Substitutions in a nanobody against a Pomacea canaliculata C-type lectin domain

The surface covered by the binder was mostly loops and strands, with a cluster of acidic side chains alongside aromatic and proline residues. It belonged to a C-type lectin domain-containing protein from Pomacea canaliculata, and the binder was a 122-residue nanobody. All structures and outcomes here were computed from a structural model and remain unverified by experiment.

Target sequence: MKTQGVLVLLLVVTGLSEQQCPRSWTQRDESCYVVLDRVVTWLSAREFCEAVGGHLVEVESADENNFLLNMLKTHGVTGAWIGLEDIIEEGRFVWTTSQKEASFTNWSTGEPDDLQGQDCVWMTNTSPFTPGAWDDADCASYQVHAVCEQGLLEAY

Starting nanobody: QVQLVESGGGLVQAGASLRLSCAASGSISSKFVNVMGWYRQAPGKQRELVAAITIGKGRTNYADSVKGRFTISRDRAKNMVYLQMNSLKPEDTAVYYCNFEELLGRIVLSSWGQGTQVTVSS

Structure prediction before any mutation:
Amino acid sequence: MKTQGVLVLLLVVTGLSEQQCPRSWTQRDESCYVVLDRVVTWLSAREFCEAVGGHLVEVESADENNFLLNMLKTHGVTGAWIGLEDIIEEGRFVWTTSQKEASFTNWSTGEPDDLQGQDCVWMTNTSPFTPGAWDDADCASYQVHAVCEQGLLEAY
Amino acid sequence: QVQLVESGGGLVQAGASLRLSCAASGSISSKFVNVMGWYRQAPGKQRELVAAITIGKGRTNYADSVKGRFTISRDRAKNMVYLQMNSLKPEDTAVYYCNFEELLGRIVLSSWGQGTQVTVSS
Repeated sequence: MKTQGVLVLLLVVTGLSEQQCPRSWTQRDESCYVVLDRVVTWLSAREFCEAVGGHLVEVESADENNFLLNMLKTHGVTGAWIGLEDIIEEGRFVWTTSQKEASFTNWSTGEPDDLQGQDCVWMTNTSPFTPGAWDDADCASYQVHAVCEQGLLEAY
Repeated sequence: QVQLVESGGGLVQAGASLRLSCAASGSISSKFVNVMGWYRQAPGKQRELVAAITIGKGRTNYADSVKGRFTISRDRAKNMVYLQMNSLKPEDTAVYYCNFEELLGRIVLSSWGQGTQVTVSS
């Protein structure tokens, strides 16, 4: 009976690596998130998230939206940019990194009556908005905090 | 500082309509999200939200008790907000306050009007 090599191989494989978030980032499932500590334009937020190895957060579910809202509350911010925009085609909102149209949305009530210009999306965390609802604003001029997202990294 | 001037209150019978107006003036930045709205306070009760609107994009939020009866709107060029109050009920009787808020990251700068009385008789 030859069973020794299989057991040793399984133990080695299960102990090879751990994946984790960078220091000061918060983990949810297989993603890492950080709230930027200052207010910025959406365009500046996107560049910063990319410079630190991530991207502006892409929100794919109600559960992810609720997790992000709790991050905003913990950081005491009134809202934050997310990675949704209509820059290429006005009125057609896409996730800027994946280039997918949003299937999950959480818009604030009331339709925008101004569709001119580049619009970018922020998650709200202040009265009188419903907490976690989304609003759009000019990508180049409005300033709020932001949330970056990235995948897990290899631990050393 | 933002200054707020309300108008349009009064005494009306149940089922009537009123329109409130609020003008904002002073230092208003275009770099931050600005919210205007109406709160009300009846004697012995806490001040409560009635309706709010974002100045830039016109996003709205209404109290459940006024949905379908009240409409908030704004004129961005004049920094005005309006509250159209239809199908008024005695329970709508309160002092109505205009509110202006500017969202500065971690800080909300809030300004209030003097209030205008709305009285709905049965």

Numbering runs sequentially along each chain rather than following an antibody scheme. Every substitution was in the binder, and each round was built on and compared with the baseline, the best design up to that point.

Round 1. With E102→G in CDR3, predicted affinity for the target worsened. Neither residue held a steady target contact. Elsewhere, binder L103 lost its packing on target W122, although binder Y39 gained a hydrogen bond to target S127 and binder L104 settled against target Q143. Glycine may have loosened the loop that positioned L103. The starting design remained the baseline.

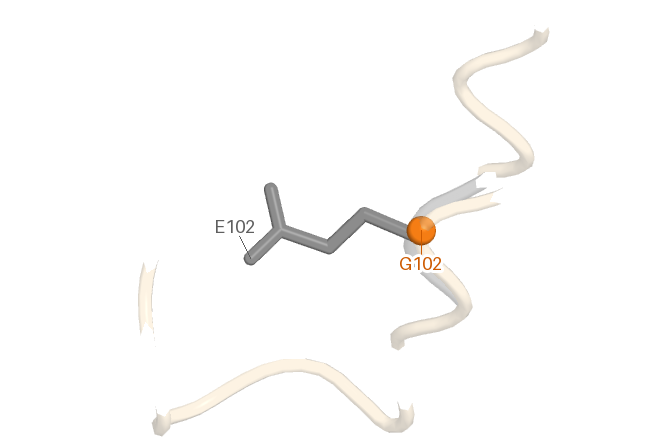
E102→G, with no target residue near enough to draw; close-ups show old side chains in gray, new ones in orange and target residues in blue. In every panel, a dashed line is a polar contact in that particular model; the discussion ignores those that don't recur across predictions.

Round 2. The variant with G58→Y in CDR2 and L103→I in CDR3 was predicted to be affinity-lowering. The tyrosine packed on target E111, which glycine had only brushed. The isoleucine kept target T126 but exchanged W122 for T78, while binder K31 and T60 each lost a hydrogen bond. Branching near the backbone may have impaired reach toward the tryptophan, though either substitution could have been responsible. Both were dropped.

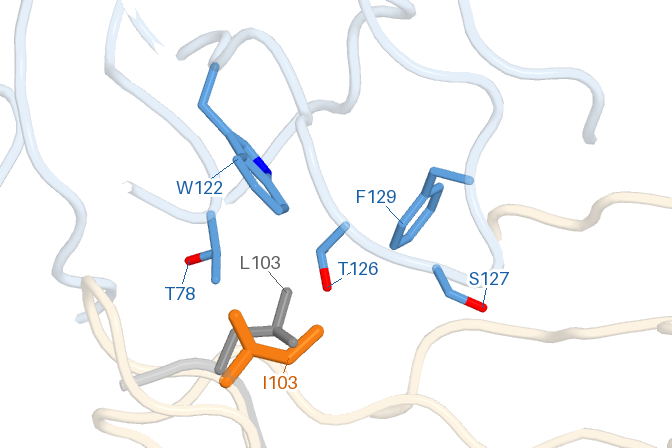
L103→I with target T78, W122, T126 and F129.

Round 3. Following S30→N in CDR1, modelled affinity stayed about level with the baseline. Serine had grazed target Y142, and asparagine grazed S141 as well. Binder R76 lost its salt bridge to target D114 without evident cost. Position 30 seemed peripheral enough to accept either small polar residue, and serine was retained.

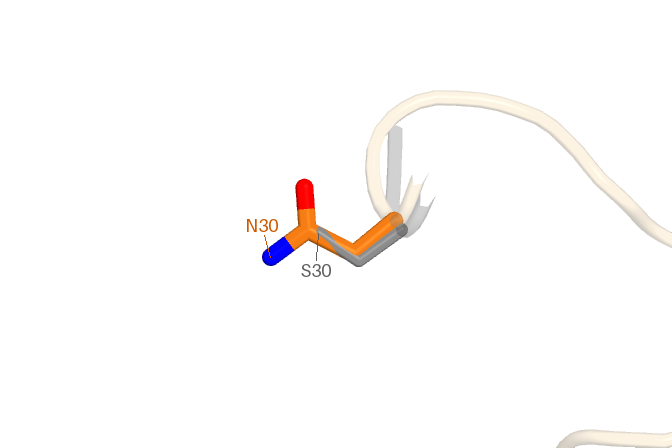
S30→N, with no target residue close enough to appear.

Round 4. With E101→D in CDR3, predicted affinity was essentially maintained. Glutamate had made glancing contact with target S127 and P128, and the shorter aspartate reached only S127. Shortening the side chain while keeping its charge apparently sacrificed little. The baseline did not change.

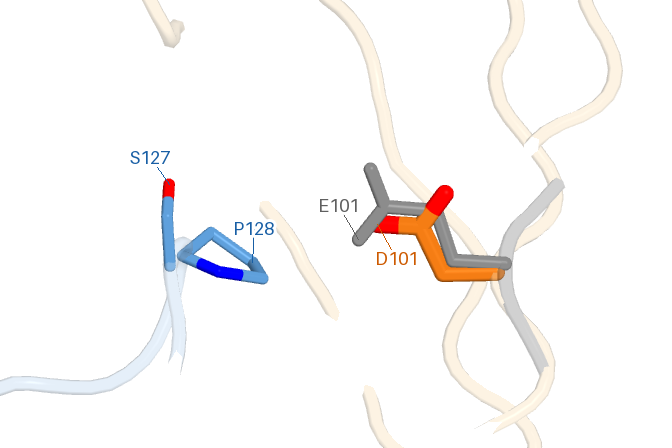
E101→D beside target S127 and P128.

Round 5. The CDR3 variant with L103→T and G105→V was predicted to be strongly affinity-lowering. No reliable bound arrangement emerged. In the baseline, L103 had rested on target W122 and T126, and the G105 backbone had hydrogen-bonded to target T78. Threonine offered less hydrophobic surface and valine allowed less backbone freedom, but their effects could not be separated. Neither was kept.

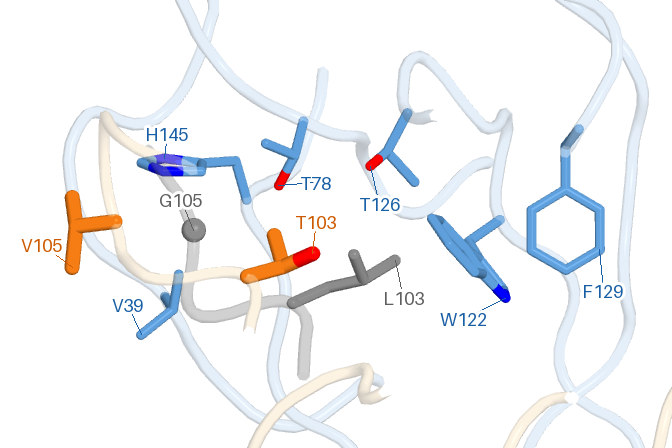
G105→V and L103→T with target V39, T78, W122, T126 and F129.

Round 6. Following F32→H in CDR1 and G56→R in CDR2, computed affinity decreased. Histidine remained marginal to the interface, while arginine packed on and hydrogen-bonded to target Y142, which glycine had scarcely reached. Binder K57 gained salt bridges, but binder R59 lost contact with target G110 and P112, and binder V35 left target F129. Those losses may have outweighed the gains. The pair was discarded.

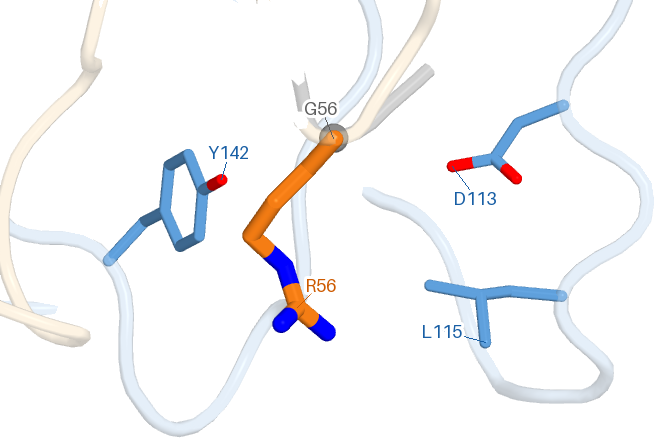
G56→R with target D113, L115 and Y142.

Round 7. With G56→D in CDR2 and E101→Q in CDR3, predicted affinity improved. Aspartate packed on target Y142 more fully than glycine had, despite lying near the like charge of target D114. Glutamine kept the same light touch on target S127 and P128. The added packing, or the removal of a charge at 101, might have helped, but neither substitution was tried alone. This variant became the baseline.

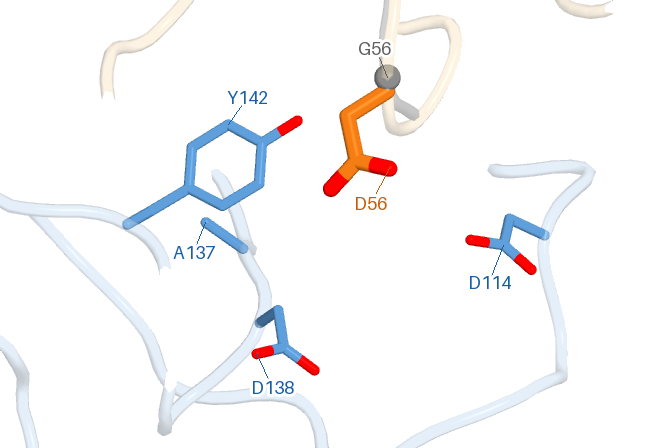
G56→D among target D114, A137, D138 and Y142.

Round 8. The variant with F32→P in CDR1 and D56→L in CDR2 was predicted to be sharply affinity-lowering. Leucine packed on target L115 instead of Y142, and proline only grazed Y142. Despite some new CDR2 contacts, binder K31 lost its backbone hydrogen bond to target Q143, and binder R59 left target W107. Proline may have distorted CDR1, or leucine may have displaced CDR2. Both were set aside.

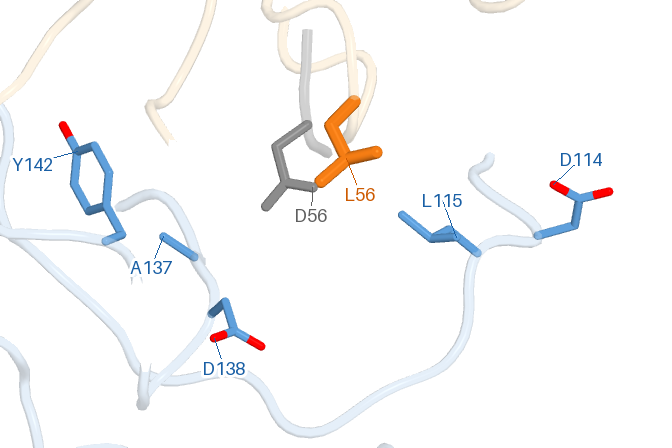
D56→L with target D114, L115, D138 and Y142.

Round 9. Following N61→V in CDR2, modelled affinity increased over the baseline. Asparagine had hydrogen-bonded to the backbone of target P128, whereas valine lay loosely against target T109, P128 and F129. Binder T60 also lost a backbone hydrogen bond to T109. The contacts did not explain the gain, although a nonpolar residue might have been easier to accommodate beside proline and phenylalanine. V61 was carried forward.

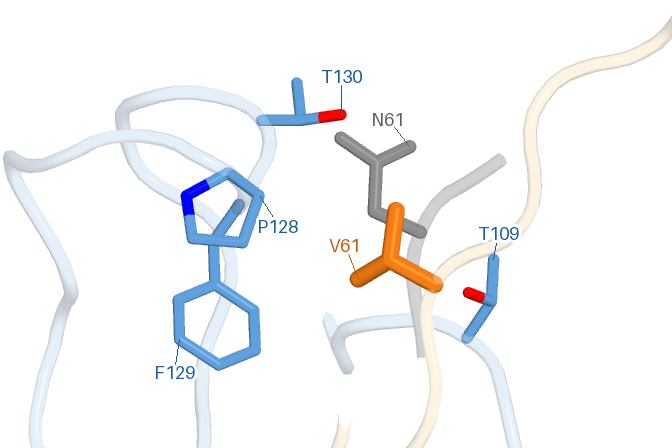
N61→V near target T109, P128 and F129.

Round 10. With V108→H in CDR3, predicted affinity worsened. Valine had only skimmed target T78 and T126. Histidine formed a hydrogen bond to T126, and binder K57 and R59 each added one to the target backbone. These gains left the decline unexplained, though moving a larger polar ring out of water may have carried a cost. Valine stayed.

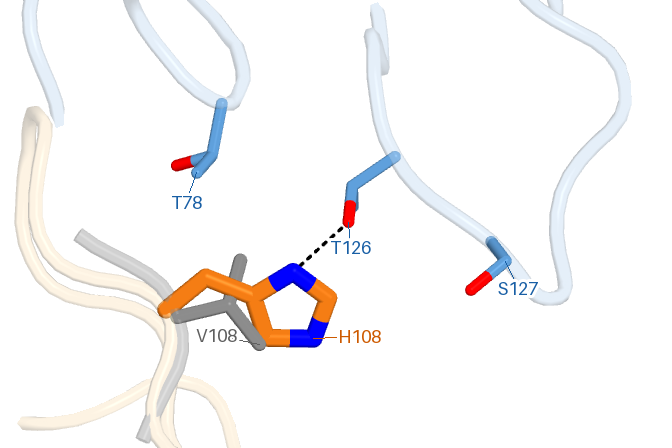
V108→H with target T78, T126 and S127.

Round 11. The CDR3 variant R106→P was predicted to be strongly affinity-lowering. Arginine had formed a salt bridge with target D37, hydrogen-bonded to the backbone of target H75 and packed on target V77. Proline replaced all this with packing on target V39, and binder D56 and R59 also lost contacts. Removing the long charged side chain while constraining the backbone probably unseated this end of the interface. R106 was retained.

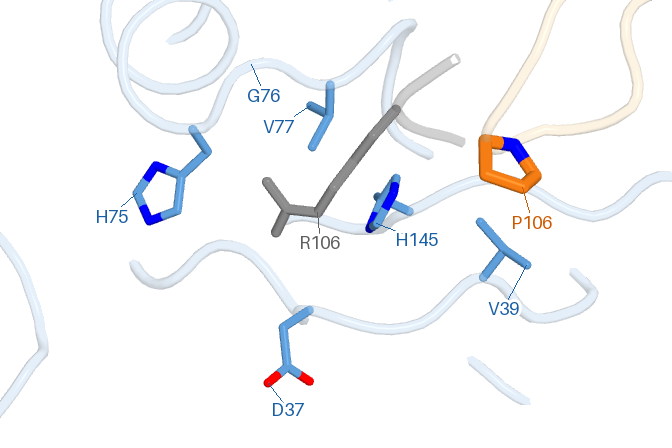
R106→P with target D37, V39, H75 and V77.

Round 12. Following R59→K in CDR2, computed affinity decreased. Arginine had bridged target D135 and D136, hydrogen-bonded to the G110 backbone and packed on W107 and P112. Lysine kept only the D136 salt bridge and packing on D135, and binder D56 lost a hydrogen bond to the backbone of target D138. Charge alone seemed insufficient, since arginine's flat guanidinium group can serve several partners at once. The baseline stood.

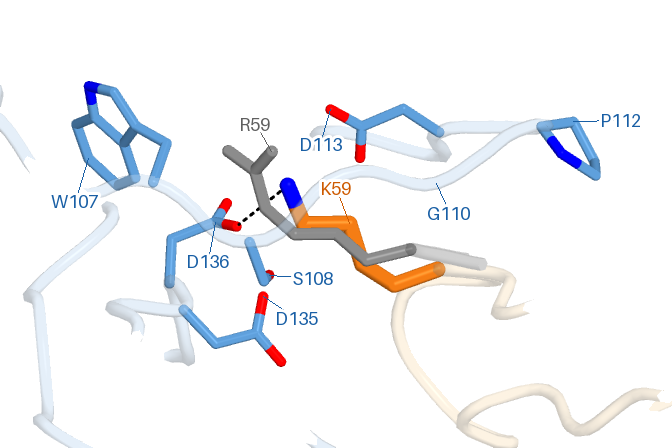
R59→K with target W107, G110, P112, D135 and D136.

Round 13. With G105→M in CDR3, predicted affinity worsened greatly. Methionine preserved the backbone hydrogen bonds to target T78 and added packing on target V39, while binder K57, R59 and L104 gained hydrogen bonds. The contacts therefore gave no reason for the drop. One possibility was that the loop needed a backbone shape comfortable only for glycine. The substitution was not adopted.

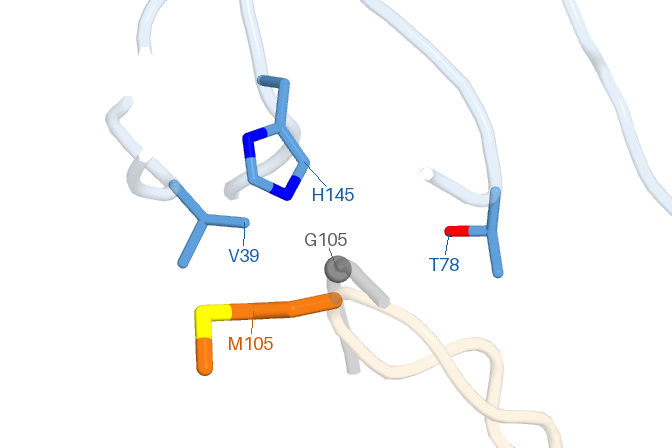
G105→M with target V39, T78 and H145.

Round 14. The CDR2 variant R59→Y was predicted to be markedly affinity-lowering. Tyrosine hydrogen-bonded to target E111 and D135 and packed on S108 and F129, but could not reproduce arginine's salt bridges. The binder shifted, with its L49 and A52 leaving target P128 and its V35 leaving F129. Together with the lysine result, this suggested that both arginine's charge and its shape mattered. R59 remained.

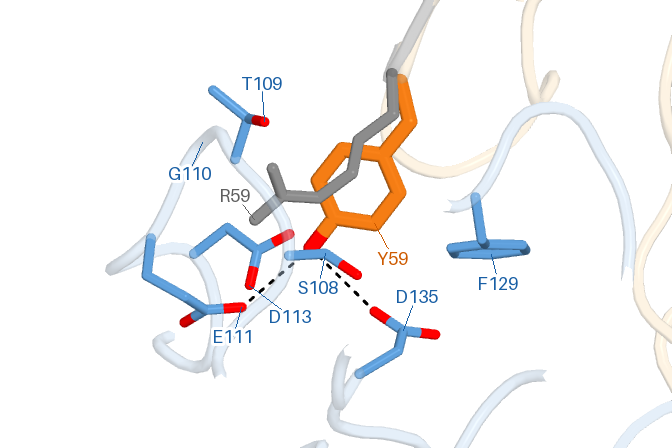
R59→Y with target S108, E111, F129 and D135, the old binder laid onto the new pose.

Round 15. Following G105→Y in CDR3, modelled affinity fell far below the baseline. The complex could not be placed with confidence, so no new contacts could be assigned. As with methionine, adding a side chain where the backbone met target T78 may have strained or crowded the loop. Glycine was kept.

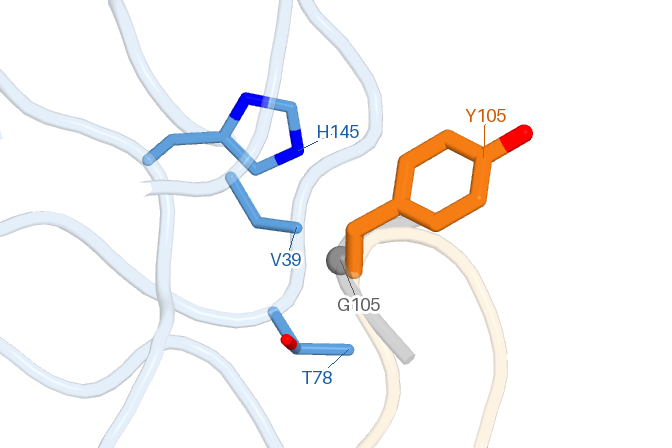
G105→Y with target V39, T78 and H145.

Round 16. With K57→N in CDR2 and G105→N in CDR3, predicted affinity worsened severely, and the binding geometry was uncertain. Lysine had formed a salt bridge with target D119, hydrogen-bonded to the Q116 backbone and packed on D136 and A137. Asparagine lacked its reach and charge, but replacing G105, which had bonded to target T78, could alone have accounted for the fall. Neither substitution went forward.

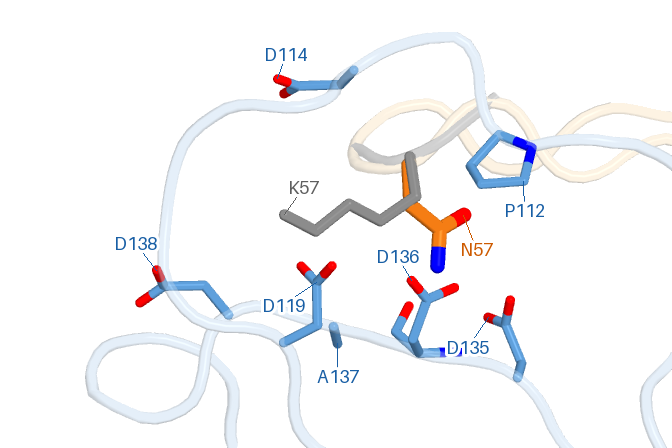
K57→N with target D114, D119, D136 and A137, the variant laid onto the earlier design's pose.

Round 17. The CDR3 variant L103→F was predicted to be affinity-enhancing. Phenylalanine kept leucine's packing on target W122 and T126 and extended it to F129. Binder V108 also packed on target T78, and binder K57 and R59 added hydrogen bonds to the target backbone. The larger ring probably filled the space between the target's aromatic residues more completely. This variant became the baseline.

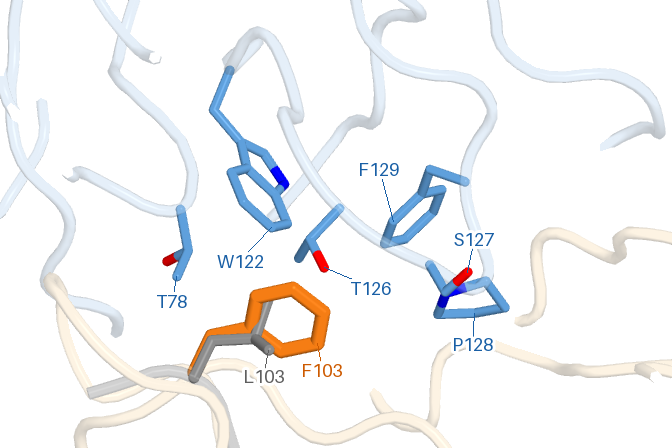
L103→F with target W122, T126, P128 and F129.

The best design overall carried G56→D, N61→V, E101→Q and L103→F. Its predicted affinity was far better than that of the starting nanobody, and its interface was modelled with confidence.

Final nanobody: QVQLVESGGGLVQAGASLRLSCAASGSISSKFVNVMGWYRQAPGKQRELVAAITIDKGRTVYADSVKGRFTISRDRAKNMVYLQMNSLKPEDTAVYYCNFQEFLGRIVLSSWGQGTQVTVSS

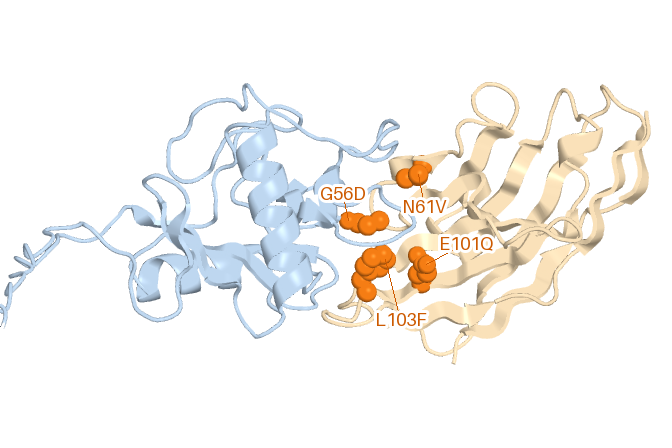
The final complex, with the target pale blue, the binder pale orange and the side chains that differ from the start as orange spheres.

The predictions favored long, positively charged side chains against the target's acidic residues. Binder R59 paired with target D135 and D136, and binder R106 with target D37. Binder K57 met target D119, and framework R74 and R76 met target D113 and D114, although these were never substituted in isolation.

On the target's hydrophobic patch of W122, P128, F129 and Y142, the predictions favored nonpolar packing, supplied by binder V33, V35, L49, A52 and especially an aromatic ring at 103. They preferred valine to asparagine at binder position 61 and to histidine at 108, and supported D56 and Q101 only as a pair. Binder positions 30 and 101 tolerated conservative changes.

The modelled results argued against any side chain at binder position 105, where glycine's backbone met target T78, and against lysine or tyrosine at 59, proline at 106 and glycine at 102. Extra hydrogen bonds alone were a poor guide. Predicted affinity was highest when the arginines and G105 were preserved and the aromatic patch was more fully covered.